Researcher: The target is a TraR/DksA family transcriptional regulator from Gammaproteobacteria: MLSDKQVKHYYQKLMTLKQELQDDIELAQDSAKTVELDQTSTGRVSRGDALQQQAMAKAGLERDQKRFIKVIKALSRISDDDYGWCLRCDEPISEKRLEIMPEAEFCIDCEAKKETQQS

The starting binder is a nanobody: EVQLVESGGGLVKPGGSLRLSCAASGFLFEIASMAWFRQAPGKEREFVSAIIGGVIIKYADSVKGRFTISRDNAKNSLYLQMNSLRAEDTAVYYCAATTVISSDLVFPSDYDYWGQGTLVTVSS

The two are predicted to dock like this:
């Protein structure tokens, strides 16, 4: 069971991560919409490379958006005194896992079970 | 206690531009999900654009590239810049809000609070 000090630690990590994701998402949303690489490029990037870079930027944006939603949900769970518990089995999520991924929703065992059975 | 008041509607020629504003009063504007919907005569209310959790921007395919959603946290205001307007954009435009966080807030039933709407007419 997480102590109040540990929850405060993860709250601060989540708030920092939230701001980083927000900054990255806002920048990427502007860049994905308005960049005309052919007009500003002096020949360093071919048209095929430009399309590949755009696709990779879009994929990165989608990853950040999904992570942002998990971060916001984790912050909501802290507010509800419900943070640190696996949403499937209701067992504690390990401190090792939360240190790496404070937005984690499932313990390592339930995450593994999702891969071996119908969700 | 929550109020949403739209403004900026009017009559405009095809190809023209309008900027809609939605002044919010109440609480939690910074993390709320907010959206624009529109309803043309005889049609169902349809999704236009949203800012989910104050950060993630979505557009309906029919407006992508022509409309830009934005917000100003200091003024508690949501905006919709509408460029290259067409006759089919004619509708009453509604501002909506919810505290729910989801990646798929594109239905009117997803939103708890609504403005009264502002009329946009695109006519030659």
């Amino acid at each position: 069971m997480l102590s109040d000090k540990q929850v405060k630690h993860y709250y601060q990590k989540l708030m920092t991560l939230k701001q980083e994701l927000q900054d990255d998402i806002e920048l990427a949303q502007d860049s994905a919409k308005t960049v005309e690489l052919d007009q500003t490029s002096t020949g360093r990037v071919s048209r095929g490379d430009a399309l590949q870079q755009q696709a990779m930027a879009k994929a990165g944006l989608e990853r950040d958006q999904k992570r942002f939603i998990k971060v916001i949900k984790a912050l909501s769970r802290i507010s509800d005194d419900d943070y640190g518990w696996c949403l499937r089995c209701d067992e504690p999520i390990s401190e090792k896992r939360l240190e790496i991924m404070p937005e984690a929703e499932f313990c390592i065992d339930c995450e593994a079970k999702k891969e071996t059975q119908q969700s | 206690e929550v109020q949403l008041v739209e403004s900026g509607g009017g009559l405009v020629k095809p190809g023209g531009s309008l900027r809609l504003s939605c002044a919010a009063s109440g609480f939690l504007f910074e993390i709320a999900s907010m959206a624009w919907f529109r309803q043309a005569p005889g049609k169902e209310r349809e999704f236009v654009s949203a800012i989910i959790g104050g950060v993630i921007i979505k557009y309906a395919d029919s407006v992508k590239g022509r409309f830009t959603i934005s917000r100003d946290n200091a003024k508690n205001s949501l905006y919709l810049q509408m460029n290259s307007l067409r006759a089919e954009d004619t509708a009453v435009y509604y501002c909506a809000a919810t505290t729910v966080i989801s990646s798929d807030l594109v239905f009117p039933s997803d939103y708890d609070y609504w403005g009264q709407g502002t009329l946009v007419t695109v006519s030659s």

Where do the two meet?

Modeller: On a helical surface of the target, where hydrophobic Ile25, Phe68, Ile69 and Ile72 lie among polar residues such as Gln22, Gln29 and Gln65. The nanobody reaches it with Val55, Ile56 and Ile57 from its CDR2 loop and Ile101 from CDR3. Numbering runs sequentially along each chain and follows no antibody scheme. All structures and effects on binding here are computed rather than measured. Each design is compared with the parent, meaning the best design so far.

Researcher: The binder's Val55 rests against target Gln22, Ile25 and Phe68, and makes a backbone hydrogen bond to Gln29. What does V55L do?

Modeller: It comes out behind in the prediction. The design has no reliable pose, so its contacts are unknown. Leucine is just as nonpolar but is longer and branches farther from the backbone, which may fit this spot less well.

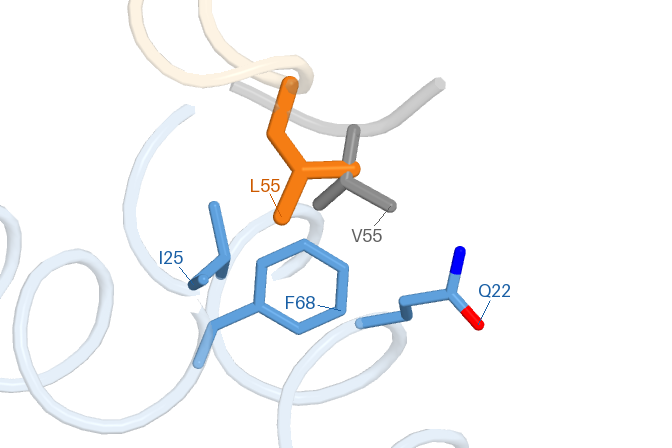
V55L beside target Gln22, Ile25 and Phe68, with the old side chain in gray, the new one in orange and target residues in blue. These views use one predicted model apiece and draw its polar contacts as dashes; some don't hold up in repeat predictions, and the text doesn't count them.

Researcher: Next along the loop, Ile56 lies against the target's Gln65, Phe68 and Ile69. How does I56V fare?

Modeller: That swap is computed to be unfavorable, and the binder's placement is uncertain. Valine keeps isoleucine's branch near the backbone but is a carbon shorter, so it may not reach far enough across the hydrophobic patch.

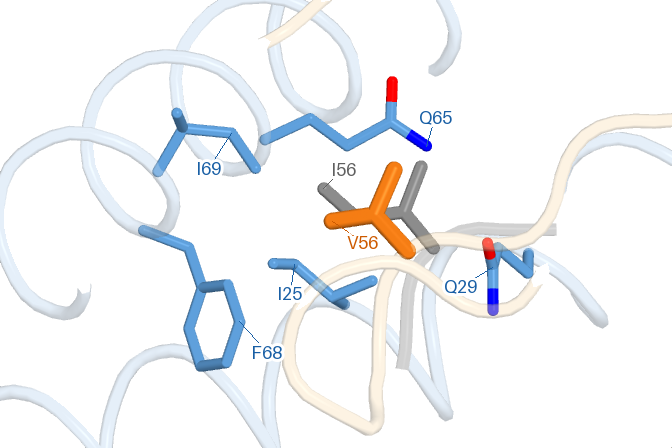
I56V with target Ile25, Gln29, Gln65, Phe68 and Ile69.

Researcher: One of that isoleucine's partners, target Gln65, is polar. What about I56Q?

Modeller: The prediction puts it far behind, with no dependable pose. Glutamine can form hydrogen bonds in principle, but its amide would probably give up water beside target Phe68 and Ile69, whose side chains offer little in return.

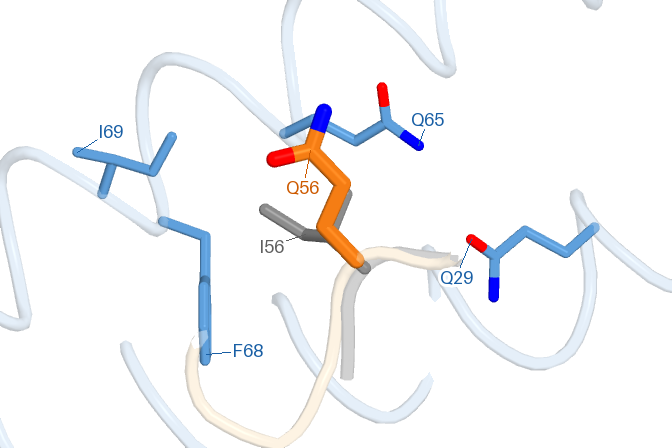
I56Q laid onto the parent's pose, with target Gln29, Gln65, Phe68 and Ile69.

Researcher: Threonine branches like the isoleucine that sits on target Phe68 and Ile69. What happens with I56T?

Modeller: It is computed to be strongly unfavorable, and its contacts cannot be read with confidence. Threonine is roughly valine with a hydroxyl in place of a methyl. Since it fares worse than valine, polarity seems to carry a cost here beyond that of shortening the side chain.

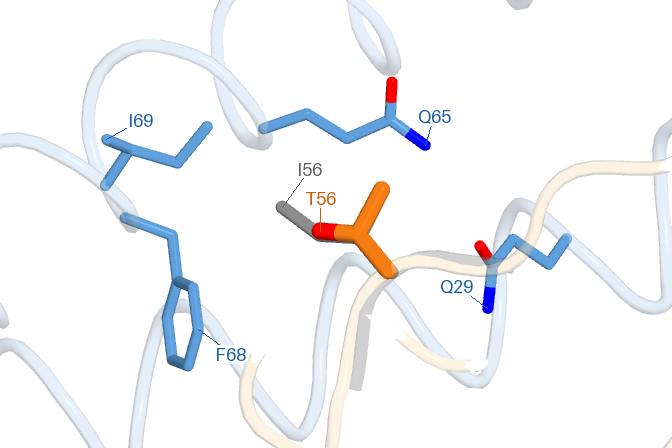
I56T superimposed on the parent's pose, with target Gln29, Gln65, Phe68 and Ile69.

Researcher: And I56Y, putting an aromatic ring where isoleucine meets target Gln65, Phe68 and Ile69?

Modeller: This design comes out far behind in the prediction. No trustworthy structure shows why, but a broad, rigid ring may not fit the space that isoleucine fills. Having a phenylalanine nearby does not ensure room for the rings to stack.

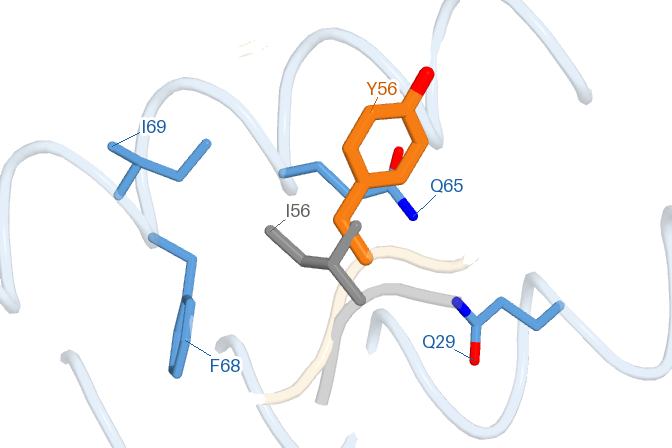
I56Y near target Gln29, Gln65, Phe68 and Ile69.

Researcher: In CDR3, Ile101 touches the target's Ile69 and Ile72. What is the effect of I101K?

Modeller: It is computed to be unfavorable, and the pose is unresolved. Lysine's carbon chain can make some hydrophobic contact, but its positive tip probably suits neither those isoleucines nor the target's nearby Lys73.

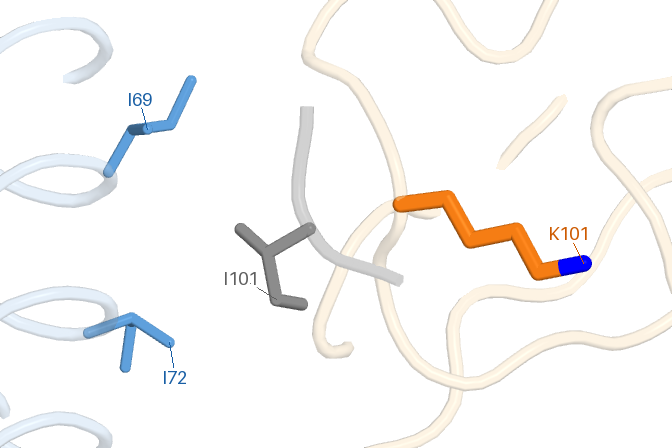
I101K laid onto the parent's pose, with target Ile69 and Ile72.

Researcher: Back at Val55, which nestles among target Gln22, Ile25 and Phe68, how does V55M compare?

Modeller: It falls behind the parent in the prediction, without a settled pose. Methionine is flexible and can adapt to many hydrophobic spaces. Taken with leucine, its result suggests that extra length is unwelcome here, or that valine's branched shape matters.

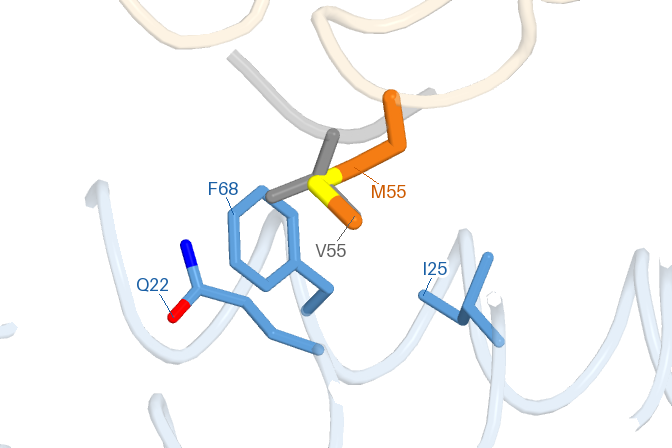
V55M with target Gln22, Ile25 and Phe68.

Researcher: I101W replaces the isoleucine on target Ile69 and Ile72 with the largest side chain. Where does that land?

Modeller: Far behind in the prediction. The placement is too doubtful to assign contacts. Tryptophan offers plenty of nonpolar surface, but its bulk may be hard to seat against the helix without displacing the loop.

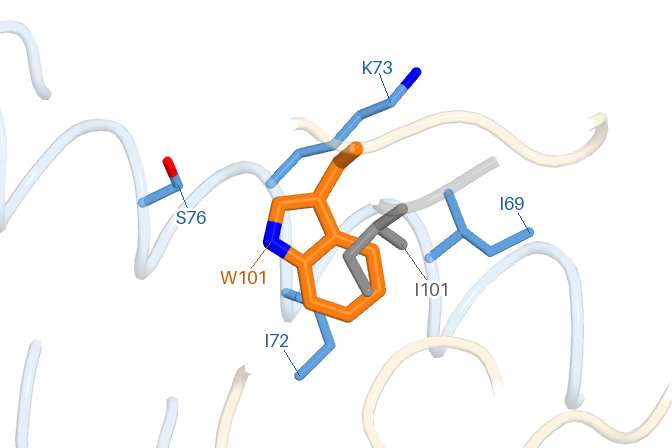
I101W with target Ile69, Ile72, Lys73 and Ser76.

Researcher: What about V55A, which shortens the side chain facing target Gln22, Ile25 and Phe68?

Modeller: The swap is computed to be unfavorable, again with no reliable pose. Alanine probably leaves part of the surface uncovered. With both longer and shorter residues behind, valine looks well matched to the space.

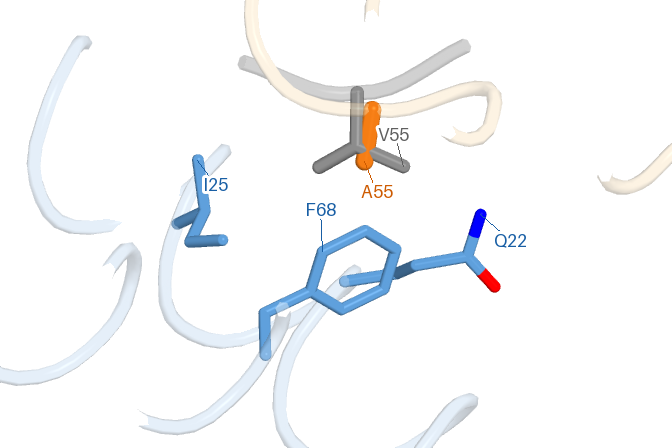
V55A with target Gln22, Ile25 and Phe68.

Researcher: Ser102 in CDR3 only grazes target Ile69. What does S102G change?

Modeller: It comes out about level in the prediction, so the starting design remains the parent. Glycine still just brushes Ile69, while the binder's neighboring Ile101 trades its contact with target Ile69 for one with Lys73. The serine side chain seems to contribute little.

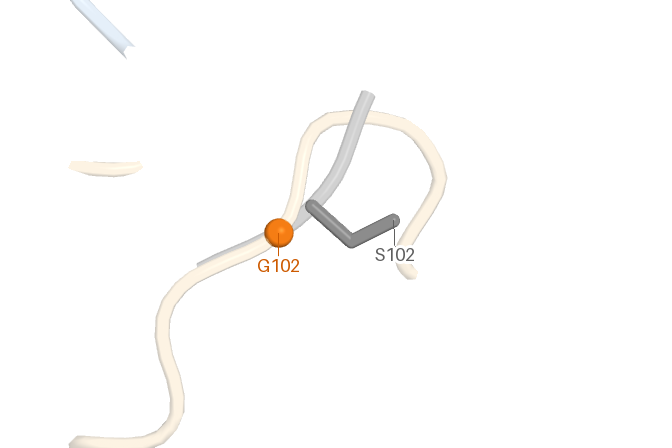
S102G, with no target residue close enough to be drawn.

Researcher: Gly53 in CDR2 makes glancing contact with target Phe68. How does G53A do?

Modeller: It comes out far ahead in the prediction and becomes the parent. Ala53 still only skims Phe68, and the binder's Ile101 shifts from target Ile69 to Lys73. That same shift brings no gain with S102G, so the contacts do not explain the result. One possibility is that alanine, which allows fewer backbone conformations than glycine, steadies CDR2 in a shape that suits the target.

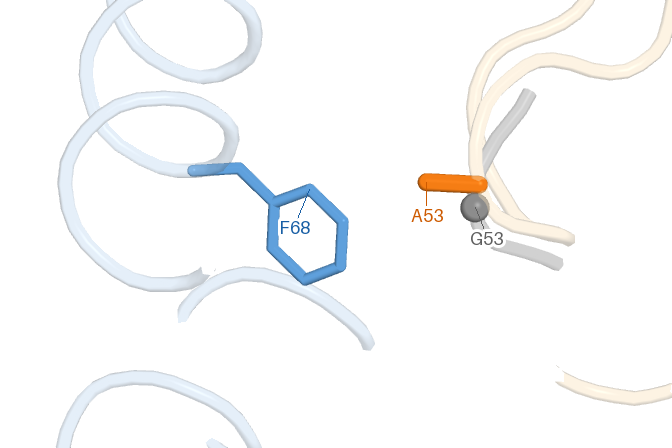
G53A beside target Phe68.

Researcher: With Ala53 carried forward, Ile56 still meets target Gln65, Phe68 and Ile69. What about I56L?

Modeller: It is computed to be strongly unfavorable, and no clear pose emerges. Leucine has the same atoms as isoleucine, with the branch moved outward. Alongside the other swaps at this position, that suggests a need for isoleucine's particular shape as well as its hydrophobicity.

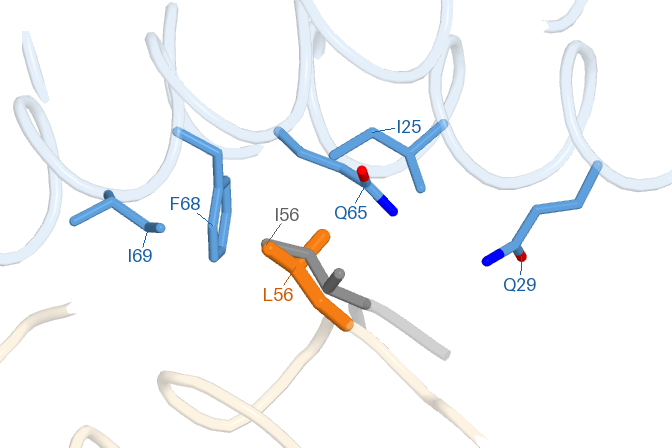
I56L with target Ile25, Gln29, Gln65, Phe68 and Ile69.

Researcher: In this parent, Val55 keeps its contacts with target Gln22, Ile25 and Phe68 and its backbone bond to Gln29. How does V55A fare here?

Modeller: The prediction places it far behind. Ala55 still touches Gln22 and Phe68, but loses both Ile25 and the hydrogen bond to Gln29. Alanine has the same backbone groups as valine, so valine's side chain probably helps hold the backbone where that bond can form.

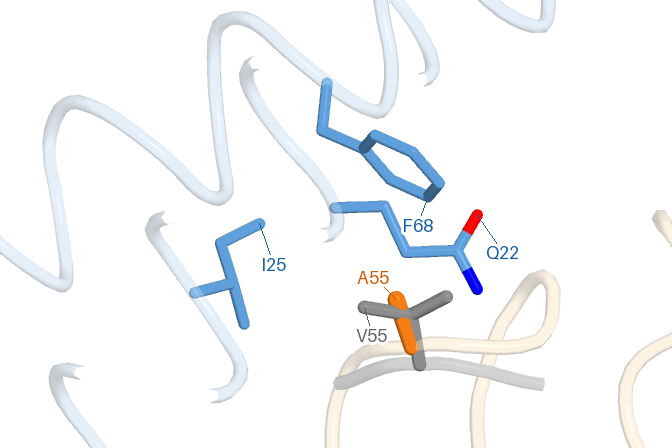
V55A in the Ala53 parent, with target Gln22, Ile25 and Phe68.

Researcher: Ser102 remains at the fringe of target Ile69. What comes of S102V?

Modeller: That design is computed to be strongly unfavorable. Valine makes only the same marginal contact, so the interface offers no clear explanation. As glycine is tolerated in the earlier parent, a bulkier, branched residue may crowd the loop or restrict its shape.

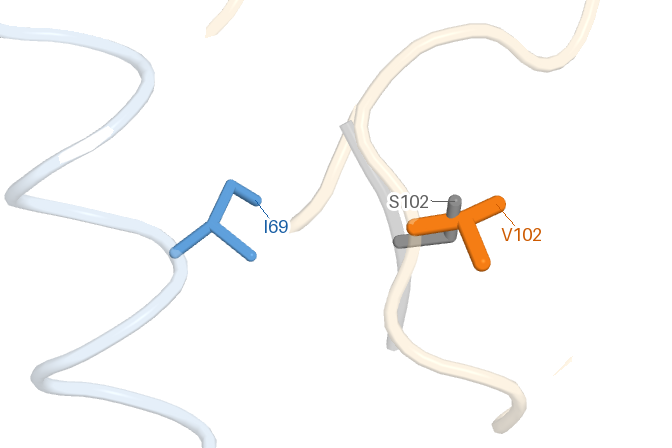
S102V beside target Ile69.

Researcher: The binder's Ile101 now leans on target Ile72 and Lys73. What happens with I101D?

Modeller: It comes out far behind in the prediction. Aspartate stays in contact with Lys73 but loses Ile72, and no salt bridge is apparent. An opposite charge near the lysine seems a poor exchange for hydrophobic packing. With lysine and tryptophan also behind, this position appears to prefer a nonpolar residue of moderate size.

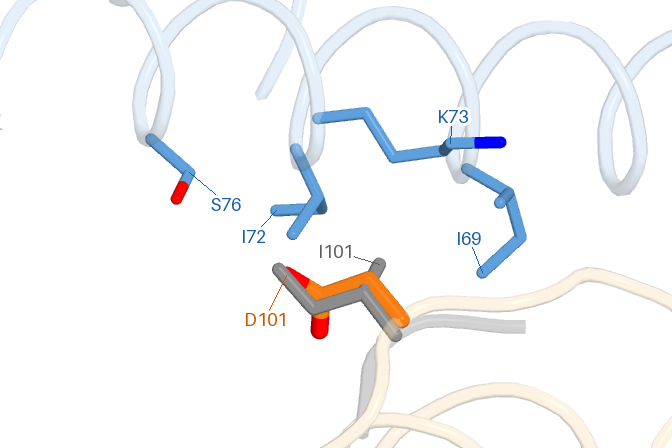
I101D with target Ile69, Ile72, Lys73 and Ser76.

Researcher: Ile57 in CDR2 lies along target Gln29 and makes a backbone hydrogen bond to it. How does I57L compare?

Modeller: The prediction is essentially unchanged, and the parent keeps isoleucine. Leucine preserves both the packing and the bond. The same exchange is costly at position 56, so position 57 probably depends more on its backbone than on exact side-chain shape.

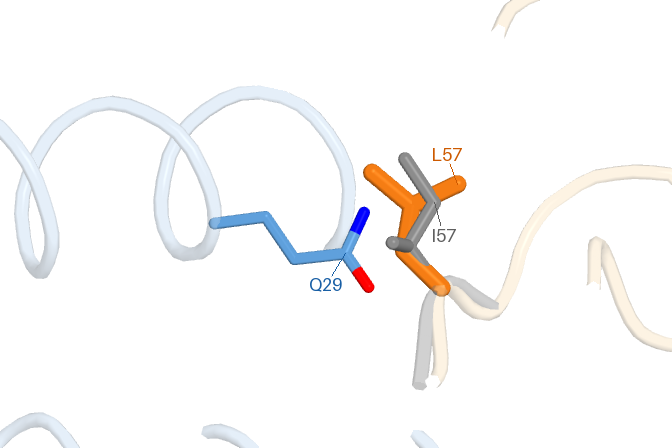
I57L beside target Gln29.

Researcher: Ile52, also in CDR2, has just a light touch on target Ile69. What does I52M do?

Modeller: It is computed to be unfavorable. Met52 makes no consistent contact with the target, while the binder's Ile101 regains target Ile69. Losing so faint a contact hardly explains the result, and Ile52 may instead help support the binding loops.

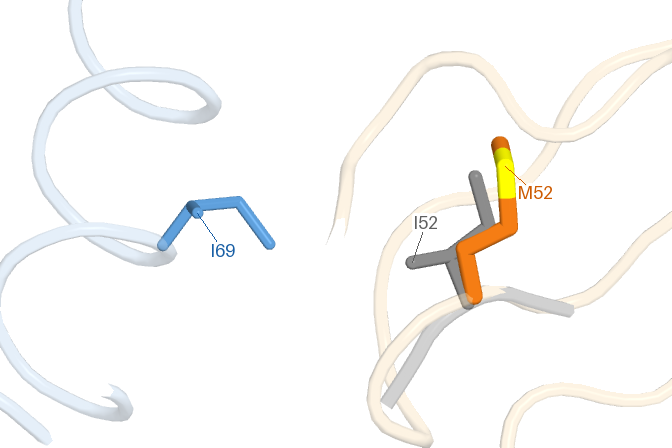
I52M with target Ile69.

Researcher: In the parent's CDR3, Ser103 sits against target Ile69. What about S103Y?

Modeller: This swap comes out ahead in the prediction and is kept. Tyr103 retains Ile69, adds packing against target Gln65 and Lys66, and forms a hydrogen bond to Gln65. The gain probably reflects tyrosine's mixed character: a ring that covers nonpolar surface beyond serine's reach, and a hydroxyl that suits the polar rim.

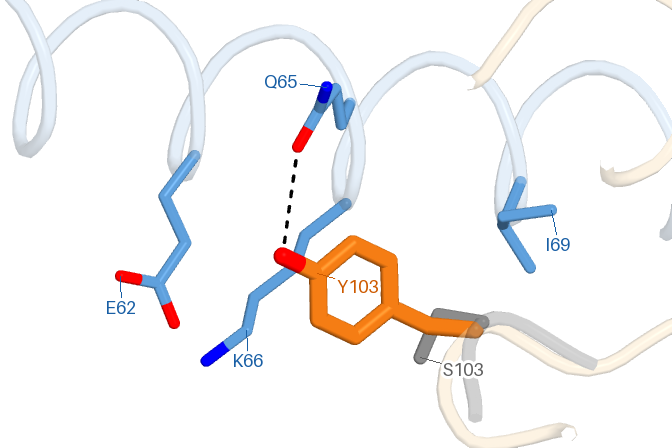
S103Y with target Glu62, Gln65, Lys66 and Ile69.

Researcher: Which design is best overall?

Modeller: The one carrying G53A and S103Y. It comes out far ahead of the start in the prediction, and its interface is modelled with moderate confidence. Its sequence is: EVQLVESGGGLVKPGGSLRLSCAASGFLFEIASMAWFRQAPGKEREFVSAIIAGVIIKYADSVKGRFTISRDNAKNSLYLQMNSLRAEDTAVYYCAATTVISYDLVFPSDYDYWGQGTLVTVSS

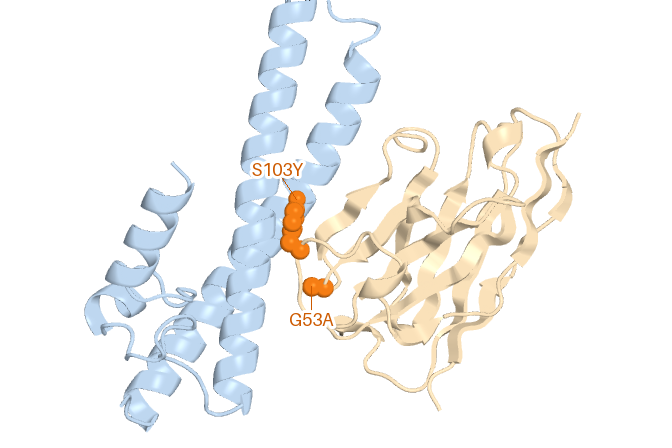
The whole final complex, with the target in pale blue, the binder in pale orange and the side chains changed by G53A and S103Y as orange spheres.

Researcher: So what does this target want from a binder?

Modeller: The predictions favor closely fitted, branched hydrophobic residues at the center: Val55 against target Gln22, Ile25 and Phe68, Ile56 against Gln65, Phe68 and Ile69, and Ile101 against Ile72 and Lys73. Binder positions 55 and 57 supply backbone hydrogen bonds to target Gln29, and either isoleucine or leucine serves at 57. Around that center, they favor alanine over glycine at 53, perhaps for loop shape, and tyrosine at 103, reaching target Gln65, Lys66 and Ile69.

They weigh against lengthening or shortening the binder's Val55, against polar, aromatic, shorter or differently branched replacements for Ile56, and against charge or great bulk at 101. Even where contact is slight, they prefer isoleucine to methionine at 52, and a small residue to valine at 102.